Our target is a putative pre-16S rRNA nuclease from bacteria.

Here is its sequence: MSKLLGIDYGQAKCGLALADSDVKTAVPLDVVSLNDLGFQPKADQPLAGRIKDLIESEEIEKIVVGLPLGLDGRETAQTKEVREFIKNLKLKTDIEIVAEDERLTTAQAKRSGHDDAVAAMYILQSYLDKLNKKHKDNQ

And here is the minibinder we start from: QNFKVSLVFEKDYAATFVRKKKEIVVKIYRIENGEPELIKEFIEKAYNDKEFHEAKEKYIEKFKEFVQ

A model of the two together, with the target as the first chain:
């Protein structure tokens, strides 16, 4: 049974969501504050370590990270921060990591709520919806 | 800090089970039109692997009964 982890990475907080690939519905899981990890700002390694512990405990087979592109599809400073997080996370795990375009999901999360875990849920759900459409097209 | 999580779906509902240092947090969502809405949350003290396992099993049973 495969599970997928969705991540909405931010400098102060990281939203987490989970999905079971069989059910194809993402659910918000948690918000991790970098201050709650008890280390200095920009300490990406302890966050990656915590995500690694989650992966091992829940048999995560894939990680989907939101990629905050500009409206024209160009990279911003925030985009570069997320790519660095992904690069560092790839050093800590062999799990496949996918960058998911946040443009529509970020707008919906802001409209519906203020919880970073909900944003992570929408990121993961966007990826799942693409997989489901691809599967139907290949039948 | 070891971090353990579980996700269970039943009909139009989902439950998450998150192990913290001294407690398990259980959240129950209703899924409407593909969107989860949090409807219940339980927090119970647990201090070792056996207590976490017993609490998780108890709340899985309660979750399934609630959904019926």

No experiment stands behind anything that follows, since the structures and binding outcomes alike are computed predictions.

Let's begin with L7Y, for which the predicted outcome is a loss of affinity. Leu7, on the binder's first strand, lies against the target's Leu18, Ala19 and Val27, a nonpolar patch. With tyrosine there, the complex cannot be modelled reliably, so we have no new contacts to inspect. Plausibly, a rigid ring with a polar tip fits this patch less well than leucine does. The starting design remains the parent sequence, the best so far, on which each mutant is built.

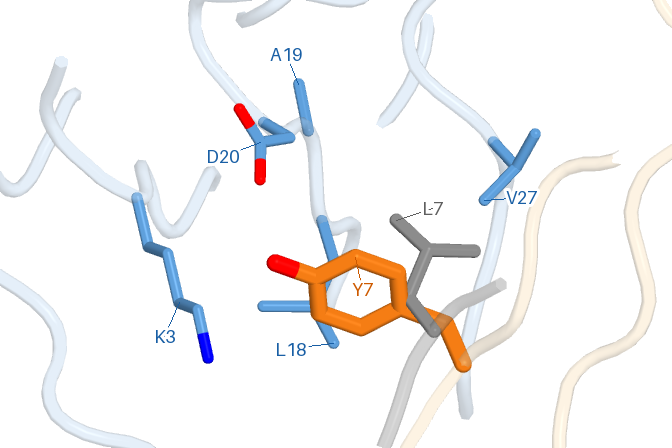
L7Y beside target Leu18, Ala19 and Val27, with the old side chain in gray, the new one in orange and the target's residues in blue. Here and below, any dashes link polar atoms that lie close in one sampled model; some don't hold up in repeat predictions, and the text doesn't count them.

Given F3Y, the mutant is expected to surpass the parent sequence by a wide margin. Phe3, in a loop near the binder's N-terminus, only grazes the target's Asp30 and Arg50. Tyr3 settles against both, reaches target Leu16 and Leu54 as well, and forms a hydrogen bond with Asp30. The only chemical difference is a hydroxyl, so I infer that this bond anchors the ring where it can bury more surface. We carry F3Y forward.

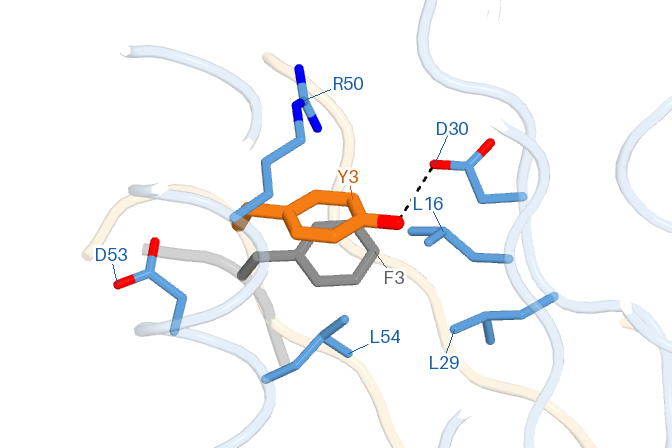
F3Y among target Leu16, Asp30, Arg50 and Leu54.

With I31L, affinity for the target will probably decrease. Ile31, on the binder's third strand, rests against target Thr25, and so does the leucine that replaces it. The contacts don't explain the drop. Isoleucine branches close to the backbone and generally suits strands better, which may matter here. Ile31 stays.

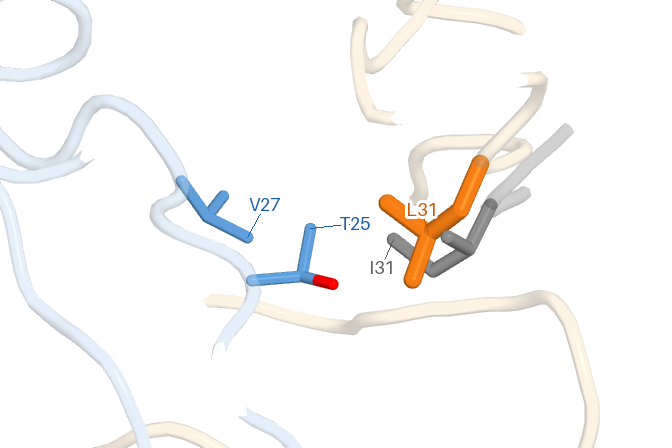
I31L near target Thr25 and Val27.

In the model, Y3S renders the binder much less sticky toward the target. The binder's Tyr3 had engaged target Leu16, Asp30, Arg50 and Leu54. Serine gives up all of that, including the hydrogen bond, and merely brushes target Ser57 and Glu58. So a hydroxyl alone appears insufficient: it needs the ring to deliver it to Asp30 and to fill the surrounding space. We keep the tyrosine.

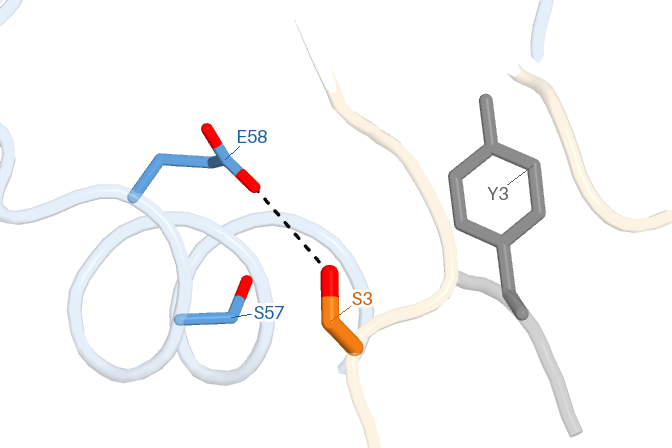
Y3S near target Ser57 and Glu58, with the old binder superimposed on the new pose.

Following T16R, predicted binding is sharply reduced. Thr16, on the binder's second strand, sits against target Leu29. The arginine mutant yields no trustworthy bound structure, so any explanation is tentative, but a long, charged side chain is probably hard to accommodate where a compact one meets a leucine. The parent sequence stands.

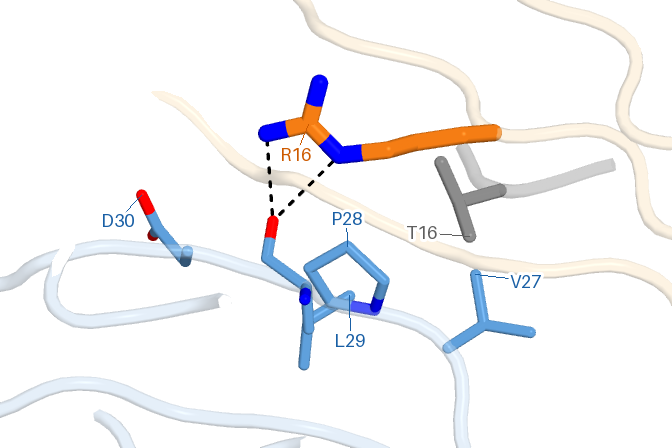
T16R beside target Val27, Pro28, Leu29 and Asp30.

Once P36A is introduced, the binder is predicted to hold the target far more loosely. Pro36, on the binder's fourth strand, nestles against target Pro28 and Met121, whereas alanine touches Val27 instead. Elsewhere, binder Glu35 loses its hydrogen bond to target Tyr122, and binder Phe9 loses contact with target Thr25. Proline offers both a nonpolar ring and a constrained backbone, and either could be holding this edge of the interface in place. We retain it.

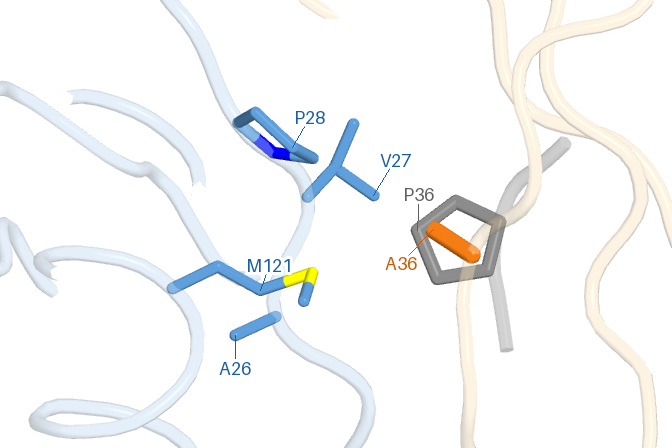
P36A near target Val27, Pro28 and Met121.

For L7F, the prediction is a loss of affinity. In the current parent sequence, Leu7 contacts the target's Lys3, Leu18, Ala19 and Val27. Phenylalanine keeps Lys3 and Leu18 but trades the other two for Glu58. Binder Phe9 picks up target Ala19 while letting go of Thr25, and the bond from binder Glu35 to target Tyr122 disappears. This ring has no hydroxyl, which suggests that shape was a problem for tyrosine too. Leu7 stays.

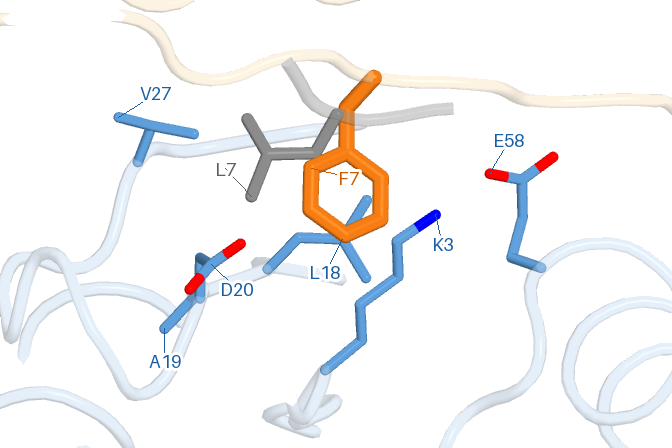
L7F among target Lys3, Leu18, Ala19, Val27 and Glu58.

Given V18Q, the mutant is expected to fall far short of the parent sequence. Val18, on the binder's second strand, leans on target Leu29, just as Thr16 does. No dependable pose emerges with glutamine. My reading is that a polar amide makes a poor substitute for valine's methyl groups against a leucine. We set this mutation aside.

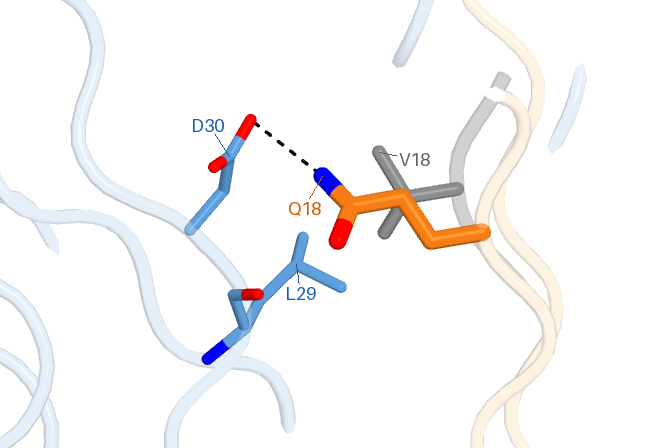
V18Q beside target Leu29 and Asp30.

With K20H, affinity will probably stay about where it is. Lys20, also on the binder's second strand, forms a salt bridge with target Asp30. Histidine, shorter and mostly neutral, only skims that aspartate, while binder Leu7 gains a backbone hydrogen bond to target Glu58. Either the salt bridge is worth little or the new bond makes up for it. With no clear advantage, the parent sequence keeps its lysine.

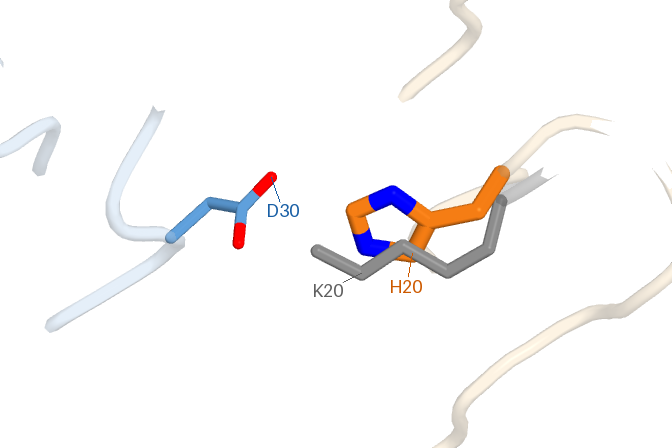
K20H next to target Asp30.

A14N, by our computation, makes the binder far less sticky. Ala14, on the binder's second strand, makes only glancing contact with target Val27, and the asparagine mutant cannot be placed on the target with any certainty. A residue that contributes little contact may still matter by being small. Asparagine could crowd the interface, or unsettle the strand, which it tends to suit poorly. We keep the alanine.

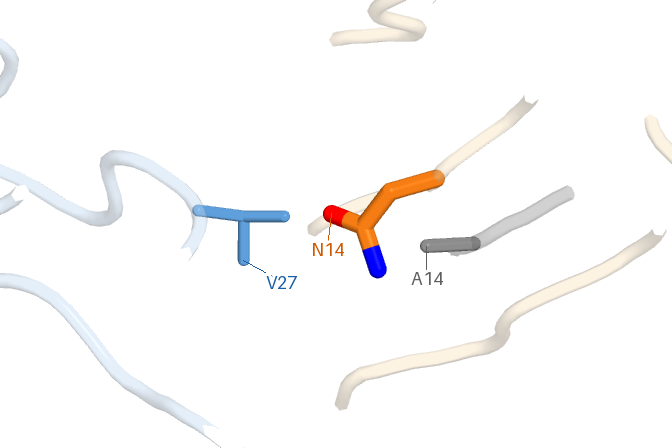
A14N next to target Val27.

Following L7Q and E35G together, modelled binding is greatly reduced. Of the target residues that binder Leu7 touched, Gln7 keeps only Leu18, abandoning Lys3, Ala19 and Val27. On the binder's fourth strand, Gly35 has no lasting contact, so the glutamate's hydrogen bond to target Tyr122 is gone. Binder Phe9 also slips off target Thr25. Lost nonpolar packing, a lost bond and a more flexible strand could all contribute, and we can't divide the blame. Neither mutation is kept.

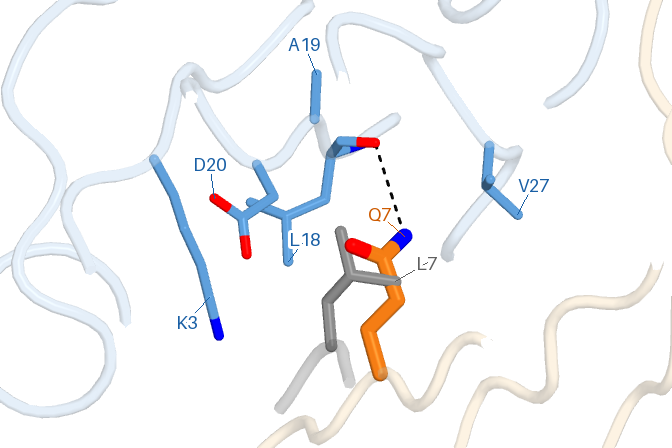
L7Q among target Lys3, Leu18, Ala19 and Val27.

Once F9P is in place, the binder is expected to bind much more loosely. Phe9, on the binder's first strand, spreads across target Asp20, Val23, Thr25 and Val27. Proline reaches only Asp20 and Val23. It also lacks the backbone NH that strands use to pair, so the cost probably combines reduced coverage with a distorted sheet. Phe9 stays.

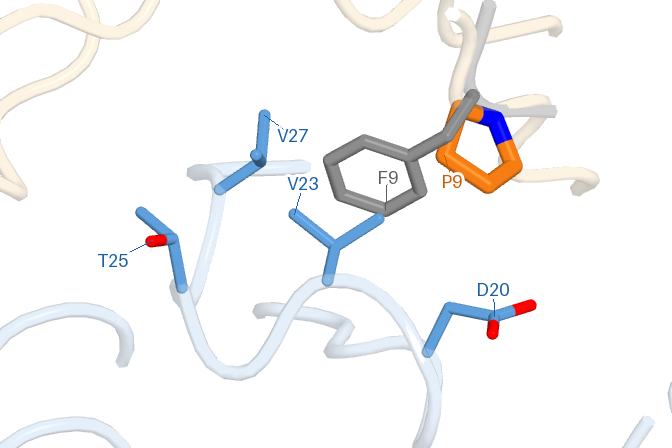
F9P beside target Asp20, Val23, Thr25 and Val27.

Now take V5A with K27R, where the predicted outcome is a gain of affinity. Val5, on the binder's first strand, contacts target Leu29 and Leu54 and makes a backbone hydrogen bond to Ser57. Alanine keeps only Leu29. On the binder's third strand, Lys27 had no persistent partner, and arginine just brushes target Leu29. Meanwhile, binder Tyr3 gains a backbone hydrogen bond to target Asp53, and binder Val18 now meets target Asp30. A smaller residue at position 5 may let its neighbours settle closer, but the mutations came together, so neither can claim the credit. Both enter the parent sequence.

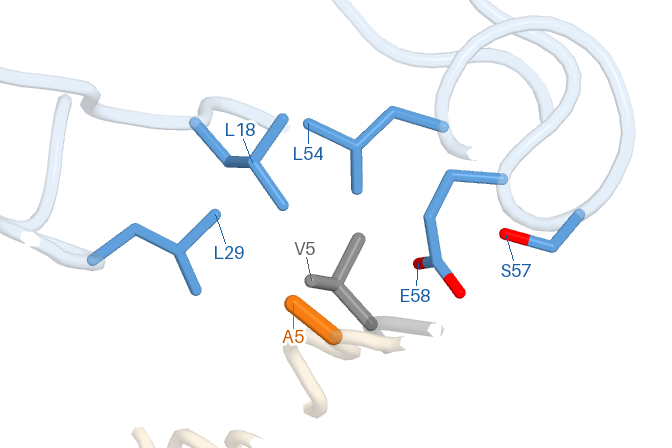
V5A near target Leu29, Leu54, Ser57 and Glu58.

Given A5L, the mutant is expected to fall well below this new parent sequence. Binder Ala5 touches target Leu29, and leucine adds Leu54, while binder Pro36 picks up target Val27. But binder Tyr3 loses both its packing against target Arg50 and its backbone bond to Asp53. That bond was also absent with valine, which fits the idea that bulk at position 5 props the binder's loop away from the target helix. Notice how a residue can gain contact at its neighbour's expense. We keep Ala5.

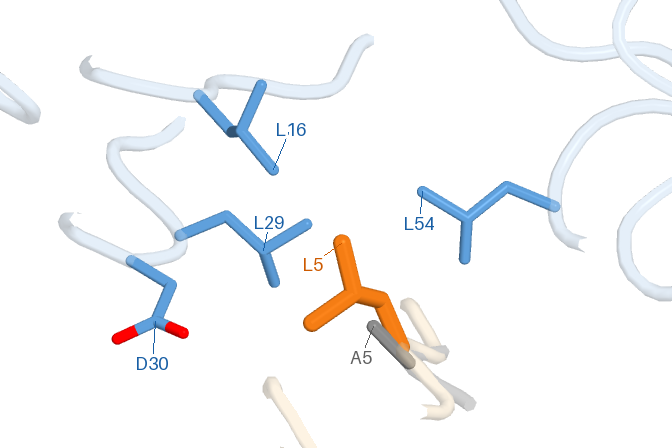
A5L among target Leu16, Leu29, Asp30 and Leu54.

With P36A and E57R together, affinity will probably decrease. Binder Pro36, which in this parent sequence rests against target Met121, again gives way to an alanine touching Val27. Position 57, on the binder's helix, makes no sustained target contact as either glutamate or arginine. The drop is consistent with what P36A did alone. It is milder this time, but the parent sequence has changed too, so we can't say the arginine helps. Both mutations are dropped.

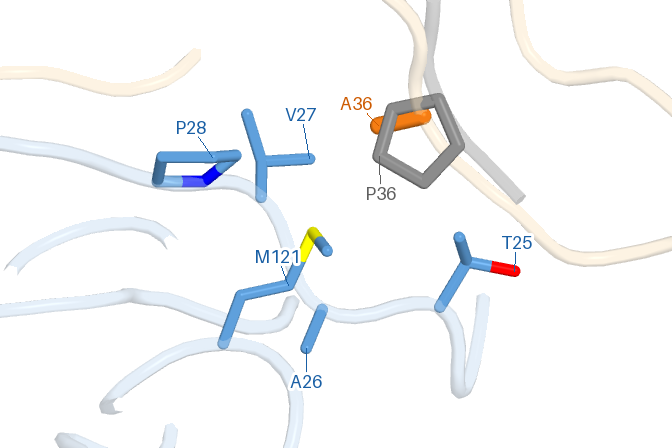
P36A near target Val27, Pro28 and Met121.

V18T is modelled to leave the binder much less sticky. Binder Val18 now sits snugly against target Leu29 and Asp30, and threonine only grazes them. The two side chains are nearly the same shape, with a hydroxyl replacing a methyl. Together with the glutamine result, this suggests that the position needs nonpolar character, and that size alone is not enough. Val18 stays.

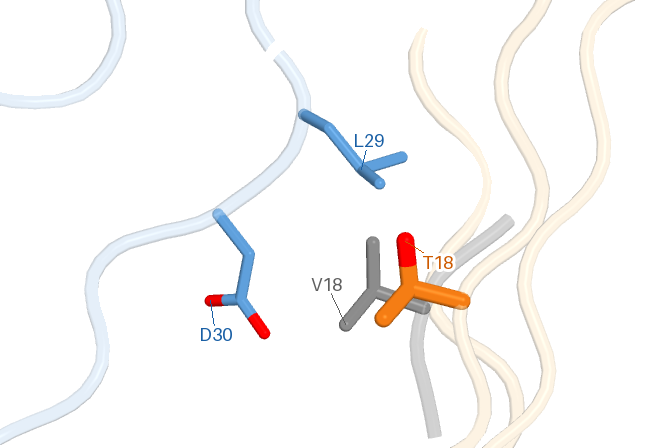
V18T beside target Leu29 and Asp30.

Following N2R, predicted binding is enhanced. Asn2, in the binder's N-terminal loop, hardly reaches target Asp53. Arginine lies against that residue and forms salt bridges with both Asp53 and Glu56. These acids sit about a turn apart on a target helix, and a long, positively charged side chain seems well suited to spanning them. We carry N2R forward.

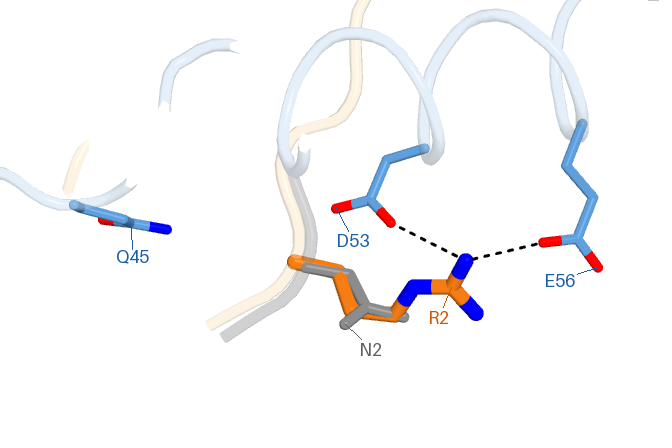
N2R near target Gln45, Asp53 and Glu56.

That gives us the best design of the run, carrying N2R, F3Y, V5A and K27R. It is predicted to bind far better than the starting design, and its interface is modelled with confidence.

Here is its sequence: QRYKASLVFEKDYAATFVRKKKEIVVRIYRIENGEPELIKEFIEKAYNDKEFHEAKEKYIEKFKEFVQ

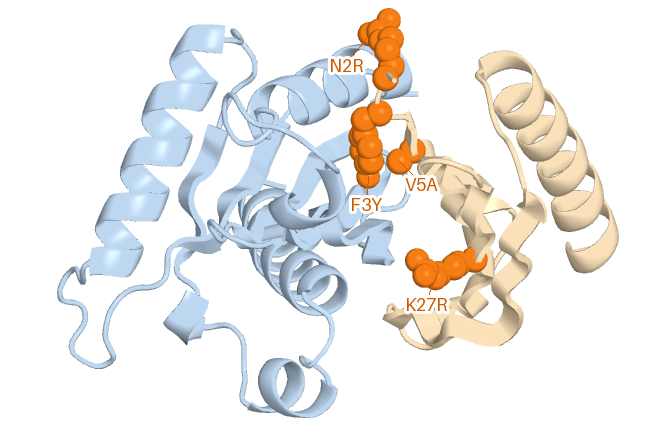
The whole final complex, with the target in pale blue, the binder in pale orange and the side chains that differ from the start as orange spheres.

So what does this target want from a binder? At the N-terminal loop, the predictions favor arginine at position 2, facing target Asp53 and Glu56, and tyrosine at position 3, packing among target Leu16, Arg50 and Leu54 while bonding to Asp30. Beside them, they favor a small residue at position 5, although alanine's gain over valine was seen only alongside Arg27.

Across the binder's sheet, they favor closely fitting, largely nonpolar side chains: Leu7 against target Leu18, Ala19 and Val27, Phe9 over target Val23, Thr25 and Val27, and Thr16 and Val18 against target Leu29. At the edge, they favor Ile31 by target Thr25 and Pro36 against target Met121. Binder Glu35 bonds to target Tyr122 but was never changed alone, and position 20 accepts either lysine or histidine.

They argue against serine at binder position 3, leucine at 5 or 31, aromatic rings at 7, proline at 9, asparagine at 14, arginine at 16, polar residues at 18 and alanine at 36. In these models, new charge and hydrogen bonds pay off where the binder's loop meets the target's acidic residues, while the nonpolar centre is best kept compact.